The target is 3-aminobutyryl-CoA ammonia lyase from Acetoanaerobium sticklandii.

Target sequence (residues cited without a prefix): MKSVLKIRMSAHDAHYGGGLVDGARMLQLFGDVATELLIMNDGDEGLFKAYDMVEFMAPVFAGDYIEVEGSITEQGNTSRKMIFEARKVIVPRTDINDSACDVLETPIVVCRASGTCVVPKDKQRK

Starting antibody Fv (heavy chain H: and light chain L:, each numbered sequentially): VH: QITLKESGPTLVKPTQTLTLTCTVSGFSVIGAYINWIRQPPGKALEWLGVIIDGDRTKYNAAFMSRLTITKDNSKNQVVLTMNNMDPVDTATYYCARMGFLSGTIALDYWGQGTLVTVSS VL: DIQMTQSPSSLSASVGDRVTITCKASQDIKSFLAWYQQKPGKAPKLLIYDASTRYTGVPDRFSGSGYGTDFTFTISSLQPEDIATYFCQQGLTIYLTFGQGTKLEIK

Backbone model:
């Protein structure tokens, strides 16, 4: 079971010099993917309990298109362990002109994470 | 093992164009951010620029009118071109890999450097 | 441009001494600071990132601290092989800037 979200980083997302996007933005997107997985699996939005690993592997810039993927790796009675990966898939080419962009032949991993969500038994609908 | 190595001419005449090649091994240049840095003899390091994903470049404003950085993915190489060289551009030139370490942008692997002398 | 200013520009100390080098940023860079060692005739090596985290394989006598604009690098007990020039570098932006360096000599 997978959830995939694709989003373009806006200038408003860039909080650091050179158009750098805050790493916390990736964690927000992982939360959205996690919620979709819980809805698909249990019919409930559930709760994100904790991350056990977060690794920032490459910078993210305004104008980048980020593809975020998540999946459930382990299912307990109320717990759902998940893994997440965010990848750059489209990048601006402002060296060419102000509207040029490239689709990357190989997506670049920018963030990986793992964590646990919970859905109480009385809220599980599947 | 991760290595970077600079190659190119060691002597350039004033007004000529410098071309240096950084050959990397132990990782792919495709997903990597390769920087050029120079160090005039006895002086501080000067960051020149970086080529990032999508062949995007960011340059030090002081050099951007003379500077071009490109990638050759098939050869796993990054090329620096610097026009209109002057004796003040005499320096050791390094290529280095940019790492993202707990949010800090830092240069985790460096080439050995190559001395470029600009004189008549 | 974020300017990085190191102090002192040169330093002479004995084996076993505690050595302290400071670095000031012209604006708030939070903890996004790196320290490098450059031995004579060699390329720089990364020692510390995120102001205080030692890079892999770096001996624990090397340490860093600071936040915002004022940063400190310390060698707790100077060894003969520590003869080098030490640089700070801000890593807040992709437009990297370096301190002018501190040359360390052993007397």
């Amino acid at each position: 079971m997978k959830s995939v979200l694709k989003i373009r980083m806006s200038a408003h997302d860039a909080h650091y010099g050179g158009g750098l996007v805050d790493g916390a933005r990736m964690l927000q997107l992982f939360g959205d993917v996690a919620t979709e997985l819980l809805i698909m699996n249990d019919g409930d939005e559930g709760l994100f309990k904790a991350y056990d690993m977060v690794e920032f592997m490459a910078p993210v810039f305004a104008g980048d298109y980020i593809e975020v993927e998540g999946s459930i790796t382990e299912q307990g009675n109320t717990s759902r362990k998940m893994i997440f990966e965010a990848r750059k898939v489209i990048v601006p080419r402002t060296d060419i002109n102000d509207s040029a962009c490239d689709v990357l032949e190989t997506p670049i991993v920018v963030c990986r994470a793992s964590g646990t969500c919970v859905v109480p038994k009385d809220k599980q609908r599947k | 093992q991760i290595t970077l190595k600079e190659s190119g001419p060691t002597l350039v005449k004033p007004t000529q164009t410098l071309t240096l090649t950084c050959t990397v091994s132990g990782f792919s240049v495709i997903g990597a951010y390769i920087n050029w840095i120079r160090q005039p003899p006895g002086k501080a390091l000067e960051w020149l620029g970086v080529i990032i994903d999508g062949d995007r470049t960011k340059y030090n404003a002081a050099f951007m009118s003379r500077l071009t950085i490109t990638k050759d993915n098939s050869k796993n190489q990054v090329v620096l071109t610097m026009n209109n060289m002057d004796p003040v551009d005499t320096a050791t030139y390094y290529c280095a890999r940019m790492g993202f370490l707990s949010g800090t942008i830092a240069l985790d692997y460096w080439g050995q450097g190559t001395l470029v002398t600009v004189s008549s | 441009d974020i300017q990085m200013t190191q102090s002192p520009s040169s330093l002479s100390a004995s084996v076993g001494d505690r050595v302290t080098i400071t670095c000031k940023a012209s604006q708030d860079i939070k903890s996004f600071l790196a320290w490098y060692q450059q031995k004579p005739g060699k390329a720089p090596k990364l020692l510390i990132y995120d102001a205080s985290t030692r890079y892999t394989g770096v001996p624990d006598r090397f340490s860093g601290s600071g936040y915002g604009t004022d940063f400190t690098f310390t060698i707790s007990s100077l060894q003969p092989e520590d003869i080098a020039t030490y640089f700070c570098q801000q890593g807040l932006t992709i437009y990297l800037t370096f301190g002018q360096g501190t040359k360390l000599e052993i007397k």

All structures here are computed models, and the binding outcomes are predicted from them rather than measured.

## Candidate 1

H:I52S in CDR-H2 and L:Y95L in CDR-L3 probably have a negative predicted effect relative to the start. Both shrink a side chain, but neither design docks reliably, so contacts offer no explanation. The start is kept.

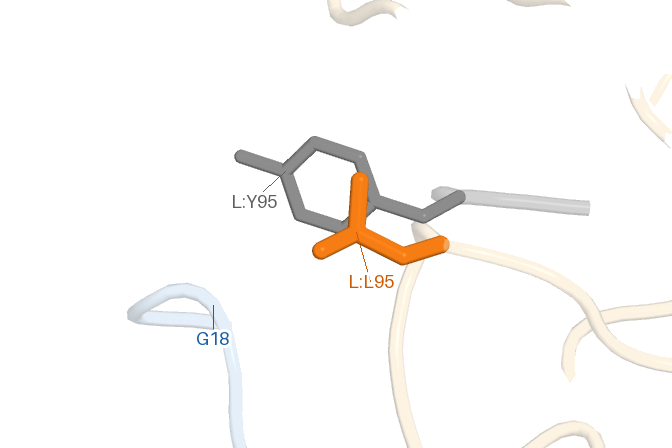
L:Y95L near G18, with the old side chain gray, the new one orange and target residues blue. Only one of the repeated predictions is pictured each time, with dashes for its possible hydrogen bonds; only those that persist from model to model count as bonds in the text.

## Candidate 2

H:R56D is predicted to bind more weakly than the start and is dropped. It reverses a charge in CDR-H2, though without a dependable placement we cannot say what that charge faces.

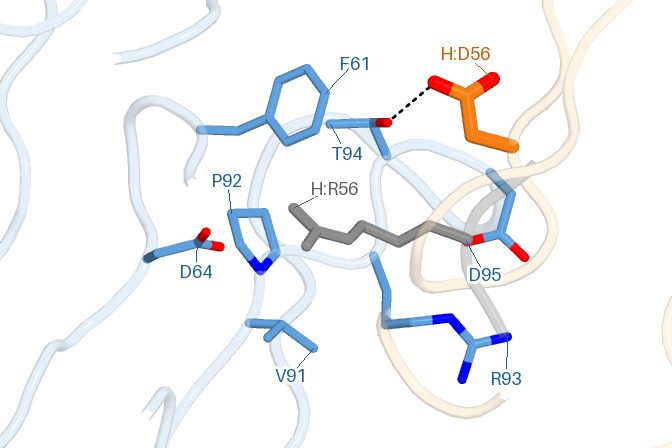
H:R56D with target F61, D64 and V91 through D95.

## Candidate 3

With H:K58F and H:F100Y, the modelled interaction gets far stronger, making this the best design so far. The antibody now takes a definite position. H:F58 in CDR-H2 lies against G18 and F61, while H:Y100 in CDR-H3 covers F56, A58 and P59. These largely nonpolar surfaces suit aromatic rings, and F61 plausibly prefers phenylalanine to a charged lysine, but the two mutations share the credit.

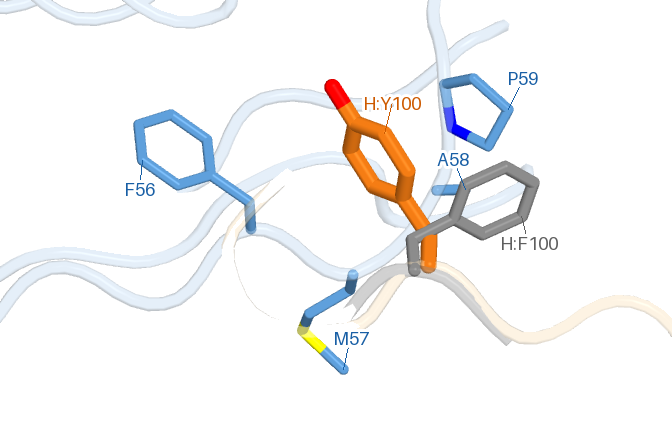
H:F100Y with target F56, M57, A58 and P59.

## Candidate 4

H:I52W with L:L92K comes out far behind candidate 3 in the prediction. Previously H:I52 touched F61 and L:L92, in CDR-L3, touched Y16; now the docking is uncertain. Tryptophan may crowd the first ring, or lysine may be a poor partner for the second. Neither is kept.

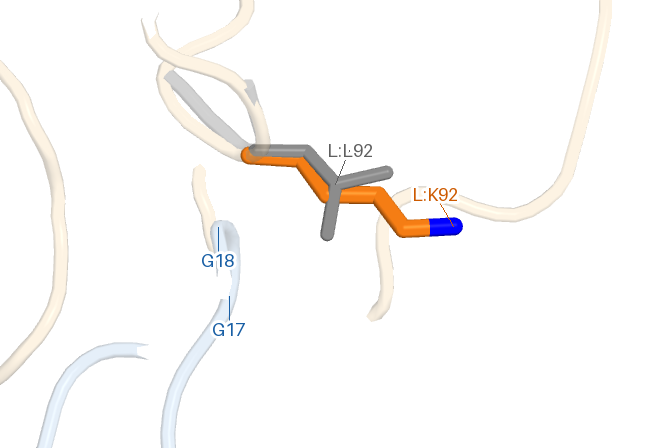
L:L92K near target G17 and G18, with the old binder superimposed on the new pose.

## Candidate 5

H:D53Q and L:L92V are predicted to impair binding slightly, so candidate 3 stays. In CDR-H2, H:D53 formed a salt bridge with K88, close to the like-charged D64. Glutamine hydrogen-bonds to K88 instead, keeps I108 and reaches V91, while L:V92 still meets Y16. Elsewhere H:R56 loses its salt bridge to D64 and L:K30 gains one to D22, so gains may nearly offset losses.

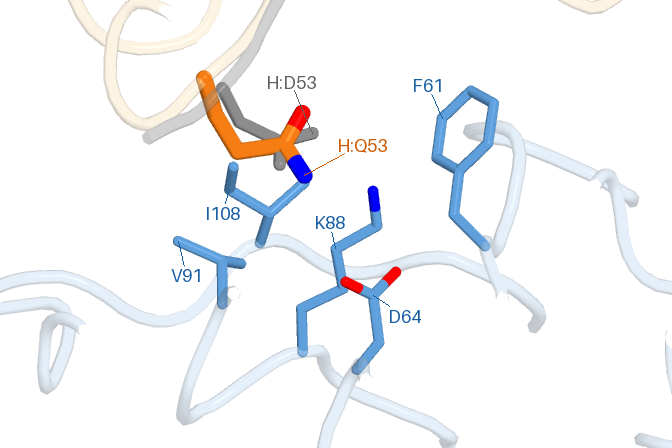
H:D53Q with target D64, K88, V91 and I108.

## Candidate 6

The predicted effect of H:D53F with H:R56N is strongly negative, and both are discarded. They remove the side chains that paired with K88 and D64, along with the arginine's packing against F61 and P92, and the model no longer settles on a binding mode. Losing all this together may unseat CDR-H2.

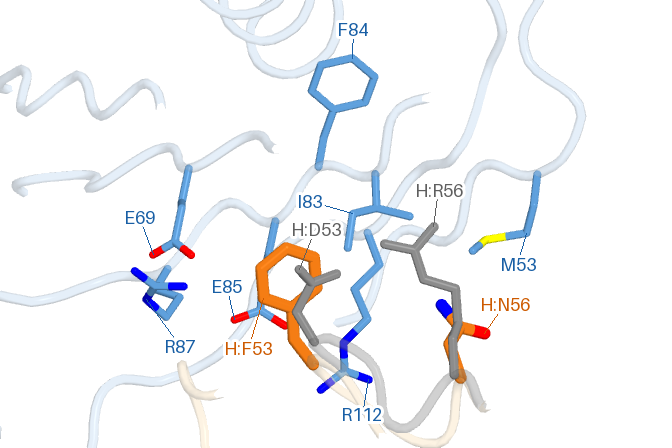
H:D53F and H:R56N near target M53, E85 and R87, with the old binder overlaid on the new pose.

## Candidate 7

H:Y33L with H:D53F comes out level with candidate 3 in the prediction and is not adopted. In CDR-H1, H:Y33 rested on P59 and hydrogen-bonded to K88, whereas leucine only grazes P59. H:F53 lies against P59, K88 and I108, perhaps compensating. H:R56 trades its D64 and F61 contacts for a hydrogen bond to T94. Phenylalanine at H:53 is thus tolerable here, and neither salt bridge appears indispensable.

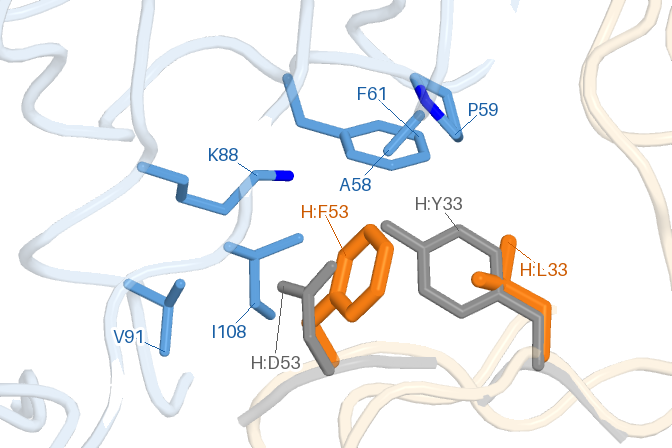
H:D53F and H:Y33L with target P59, F61, K88 and I108.

## Candidate 8

L:T93E leaves predicted binding essentially unchanged, and candidate 3 stands. Glutamate touches G17 just as threonine did, suggesting that this CDR-L3 position accepts extra length and charge. New contacts elsewhere, including a hydrogen bond from H:Y33 to the P59 backbone, bring no net benefit.

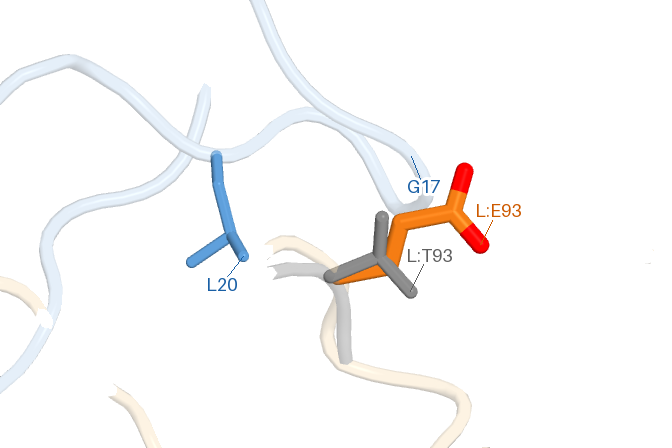
L:T93E with target G17 and L20.

## Candidate 9

H:R56H weakens the modelled interaction and is set aside. Arginine spanned F61 and P92 and paired with D64, despite the nearby positive K88. Histidine contacts T94 instead, and L:Y95 loses its hold on G17 and G18. Arginine's reach and charge probably suit this site, consistent with candidates 2 and 6, although candidate 7 argues that the salt bridge is not the whole explanation.

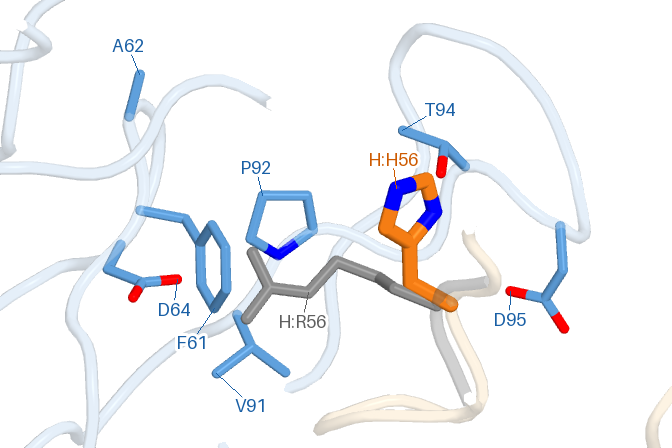
H:R56H with target F61, D64, P92 and T94.

## Candidate 10

H:D53E and L:T93N have a neutral predicted effect, leaving candidate 3 in place. Glutamate preserves both the K88 salt bridge and the awkward proximity to D64. L:N93 adds Y16 to its G17 contact, while hydrogen bonds from H:Y33 to K88 and from the L:I94 backbone to G17 disappear. It looks like an even trade.

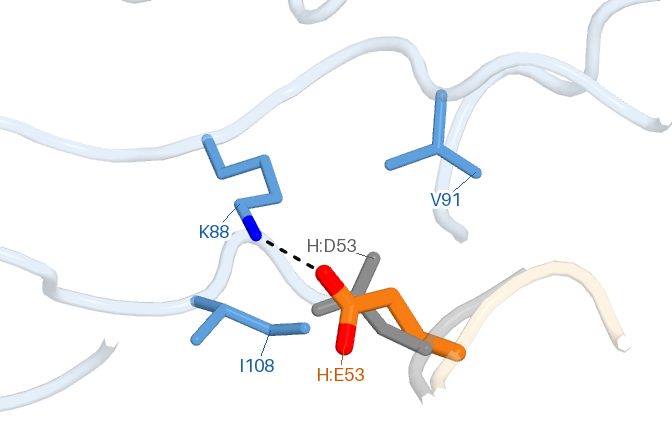
H:D53E with target K88, V91 and I108.

## Candidate 11

H:G31N is predicted to bind more tightly than candidate 3 and becomes the best design so far. The CDR-H1 glycine scarcely reached I108, on a target strand, whereas asparagine sits against it. This lone mutation accounts for the gain, probably by filling space beside the isoleucine.

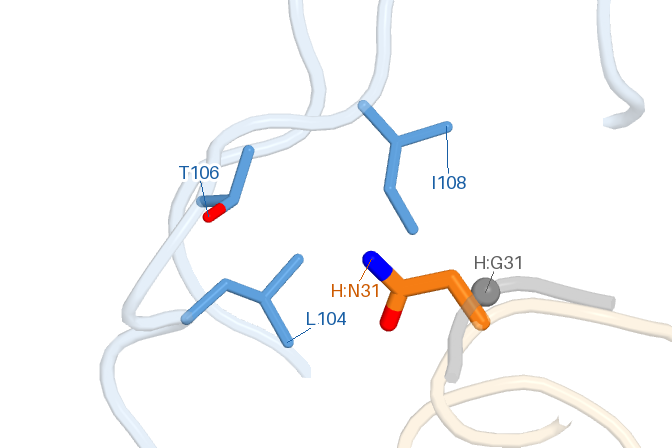
H:G31N with target L104, T106 and I108.

## Candidate 12

Adding H:D55N and H:I105L to candidate 11 is predicted to improve binding, and both are carried forward. In CDR-H2, H:D55 only brushed R93 and D95; asparagine settles against D95 and hydrogen-bonds to it. In CDR-H3, H:L105 stays peripheral, skimming L20 as before and now P59. Removing a negative charge beside D95 seems the likelier cause, though it is not tested alone.

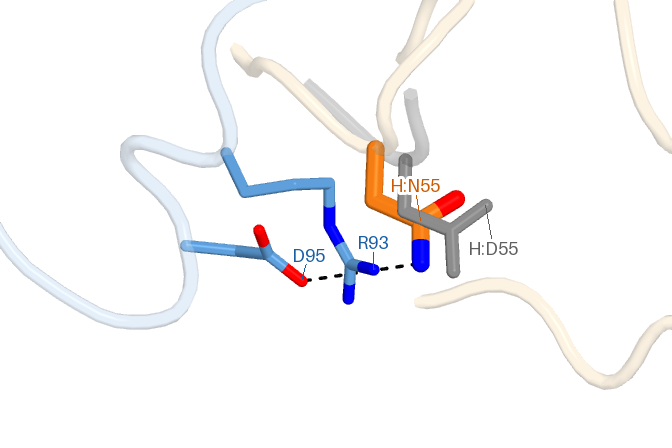
H:D55N with target R93 and D95.

## Candidate 13

With L:L92Y and L:T93D, the modelled interaction is about as strong as in candidate 12, which is retained. Tyrosine takes over leucine's contact with Y16, and aspartate touches Y16 as well as G17. This target loop seems to accept varied side chains without rewarding them.

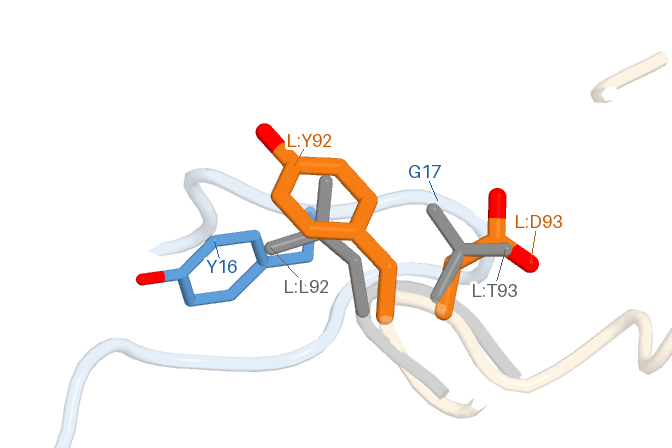
L:L92Y and L:T93D with target Y16 and G17.

## Candidate 14

H:N55G with L:Y95F makes no appreciable difference to predicted binding and is not kept. Phenylalanine still covers G17 and G18, so the tyrosine hydroxyl looks dispensable. Glycine gives up the hydrogen bond to D95, suggesting that avoiding a negative charge at H:55 matters more than making that bond.

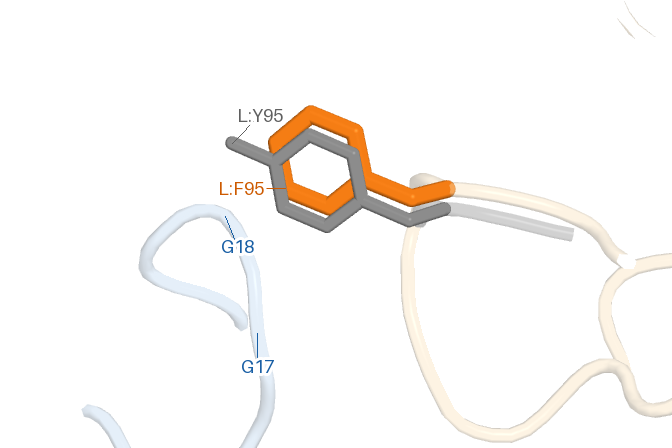
L:Y95F with target G17 and G18.

## Candidate 15

H:Y100F with L:L92V roughly ties candidate 12 in the prediction and does not replace it. Phenylalanine keeps F56, A58 and P59 and adds M57. Valine stays on Y16, although L:K30 loses its hydrogen bond there. The ring at H:100 appears sufficient, which points indirectly to H:K58F as the main contributor in candidate 3.

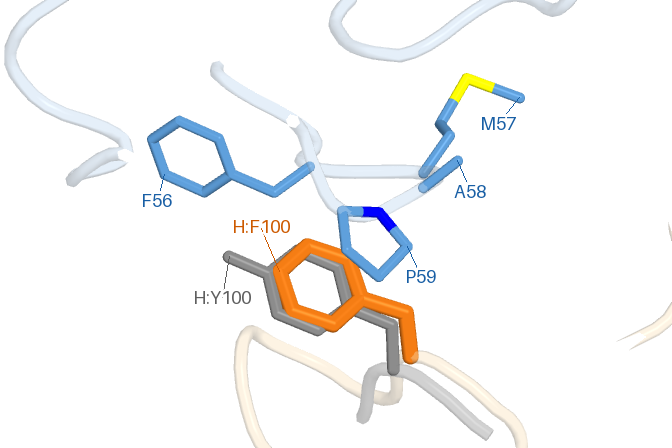
H:Y100F with target F56, M57, A58 and P59.

## The overall best and what this target wants

Candidate 12 is the best overall, predicted to bind far more tightly than the start. It carries H:G31N, H:D55N, H:K58F, H:F100Y and H:I105L.

Final sequence: VH: QITLKESGPTLVKPTQTLTLTCTVSGFSVINAYINWIRQPPGKALEWLGVIIDGNRTFYNAAFMSRLTITKDNSKNQVVLTMNNMDPVDTATYYCARMGYLSGTLALDYWGQGTLVTVSS VL: DIQMTQSPSSLSASVGDRVTITCKASQDIKSFLAWYQQKPGKAPKLLIYDASTRYTGVPDRFSGSGYGTDFTFTISSLQPEDIATYFCQQGLTIYLTFGQGTKLEIK

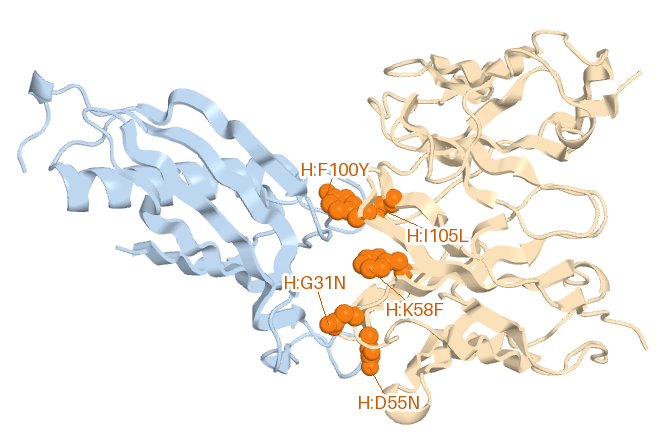
The final complex, with the target pale blue, the binder pale orange and side chains that differ from the start as orange spheres.

The predictions favor nonpolar cover for the target's F56 to F61 stretch: aromatic rings at H:58 and H:100, supported by H:Y33 and H:I52. Around that core they favor asparagine over glycine at H:31 against I108, a neutral residue at H:55 beside D95, and arginine at H:56 near D64 and P92. Either aspartate or glutamate at H:53 pairs with K88, though an acid is not obligatory.

On the target's Y16 to G18 loop, L:I94 supplies a backbone hydrogen bond. The models accept leucine, valine or tyrosine at L:92, various polar or acidic residues at L:93, and tyrosine or phenylalanine at L:95.

They argue against replacing H:R56 with aspartate or histidine. They also disfavor the pairs H:D53F with H:R56N, H:I52W with L:L92K, and probably H:I52S with L:Y95L, although the blame within each pair is unresolved.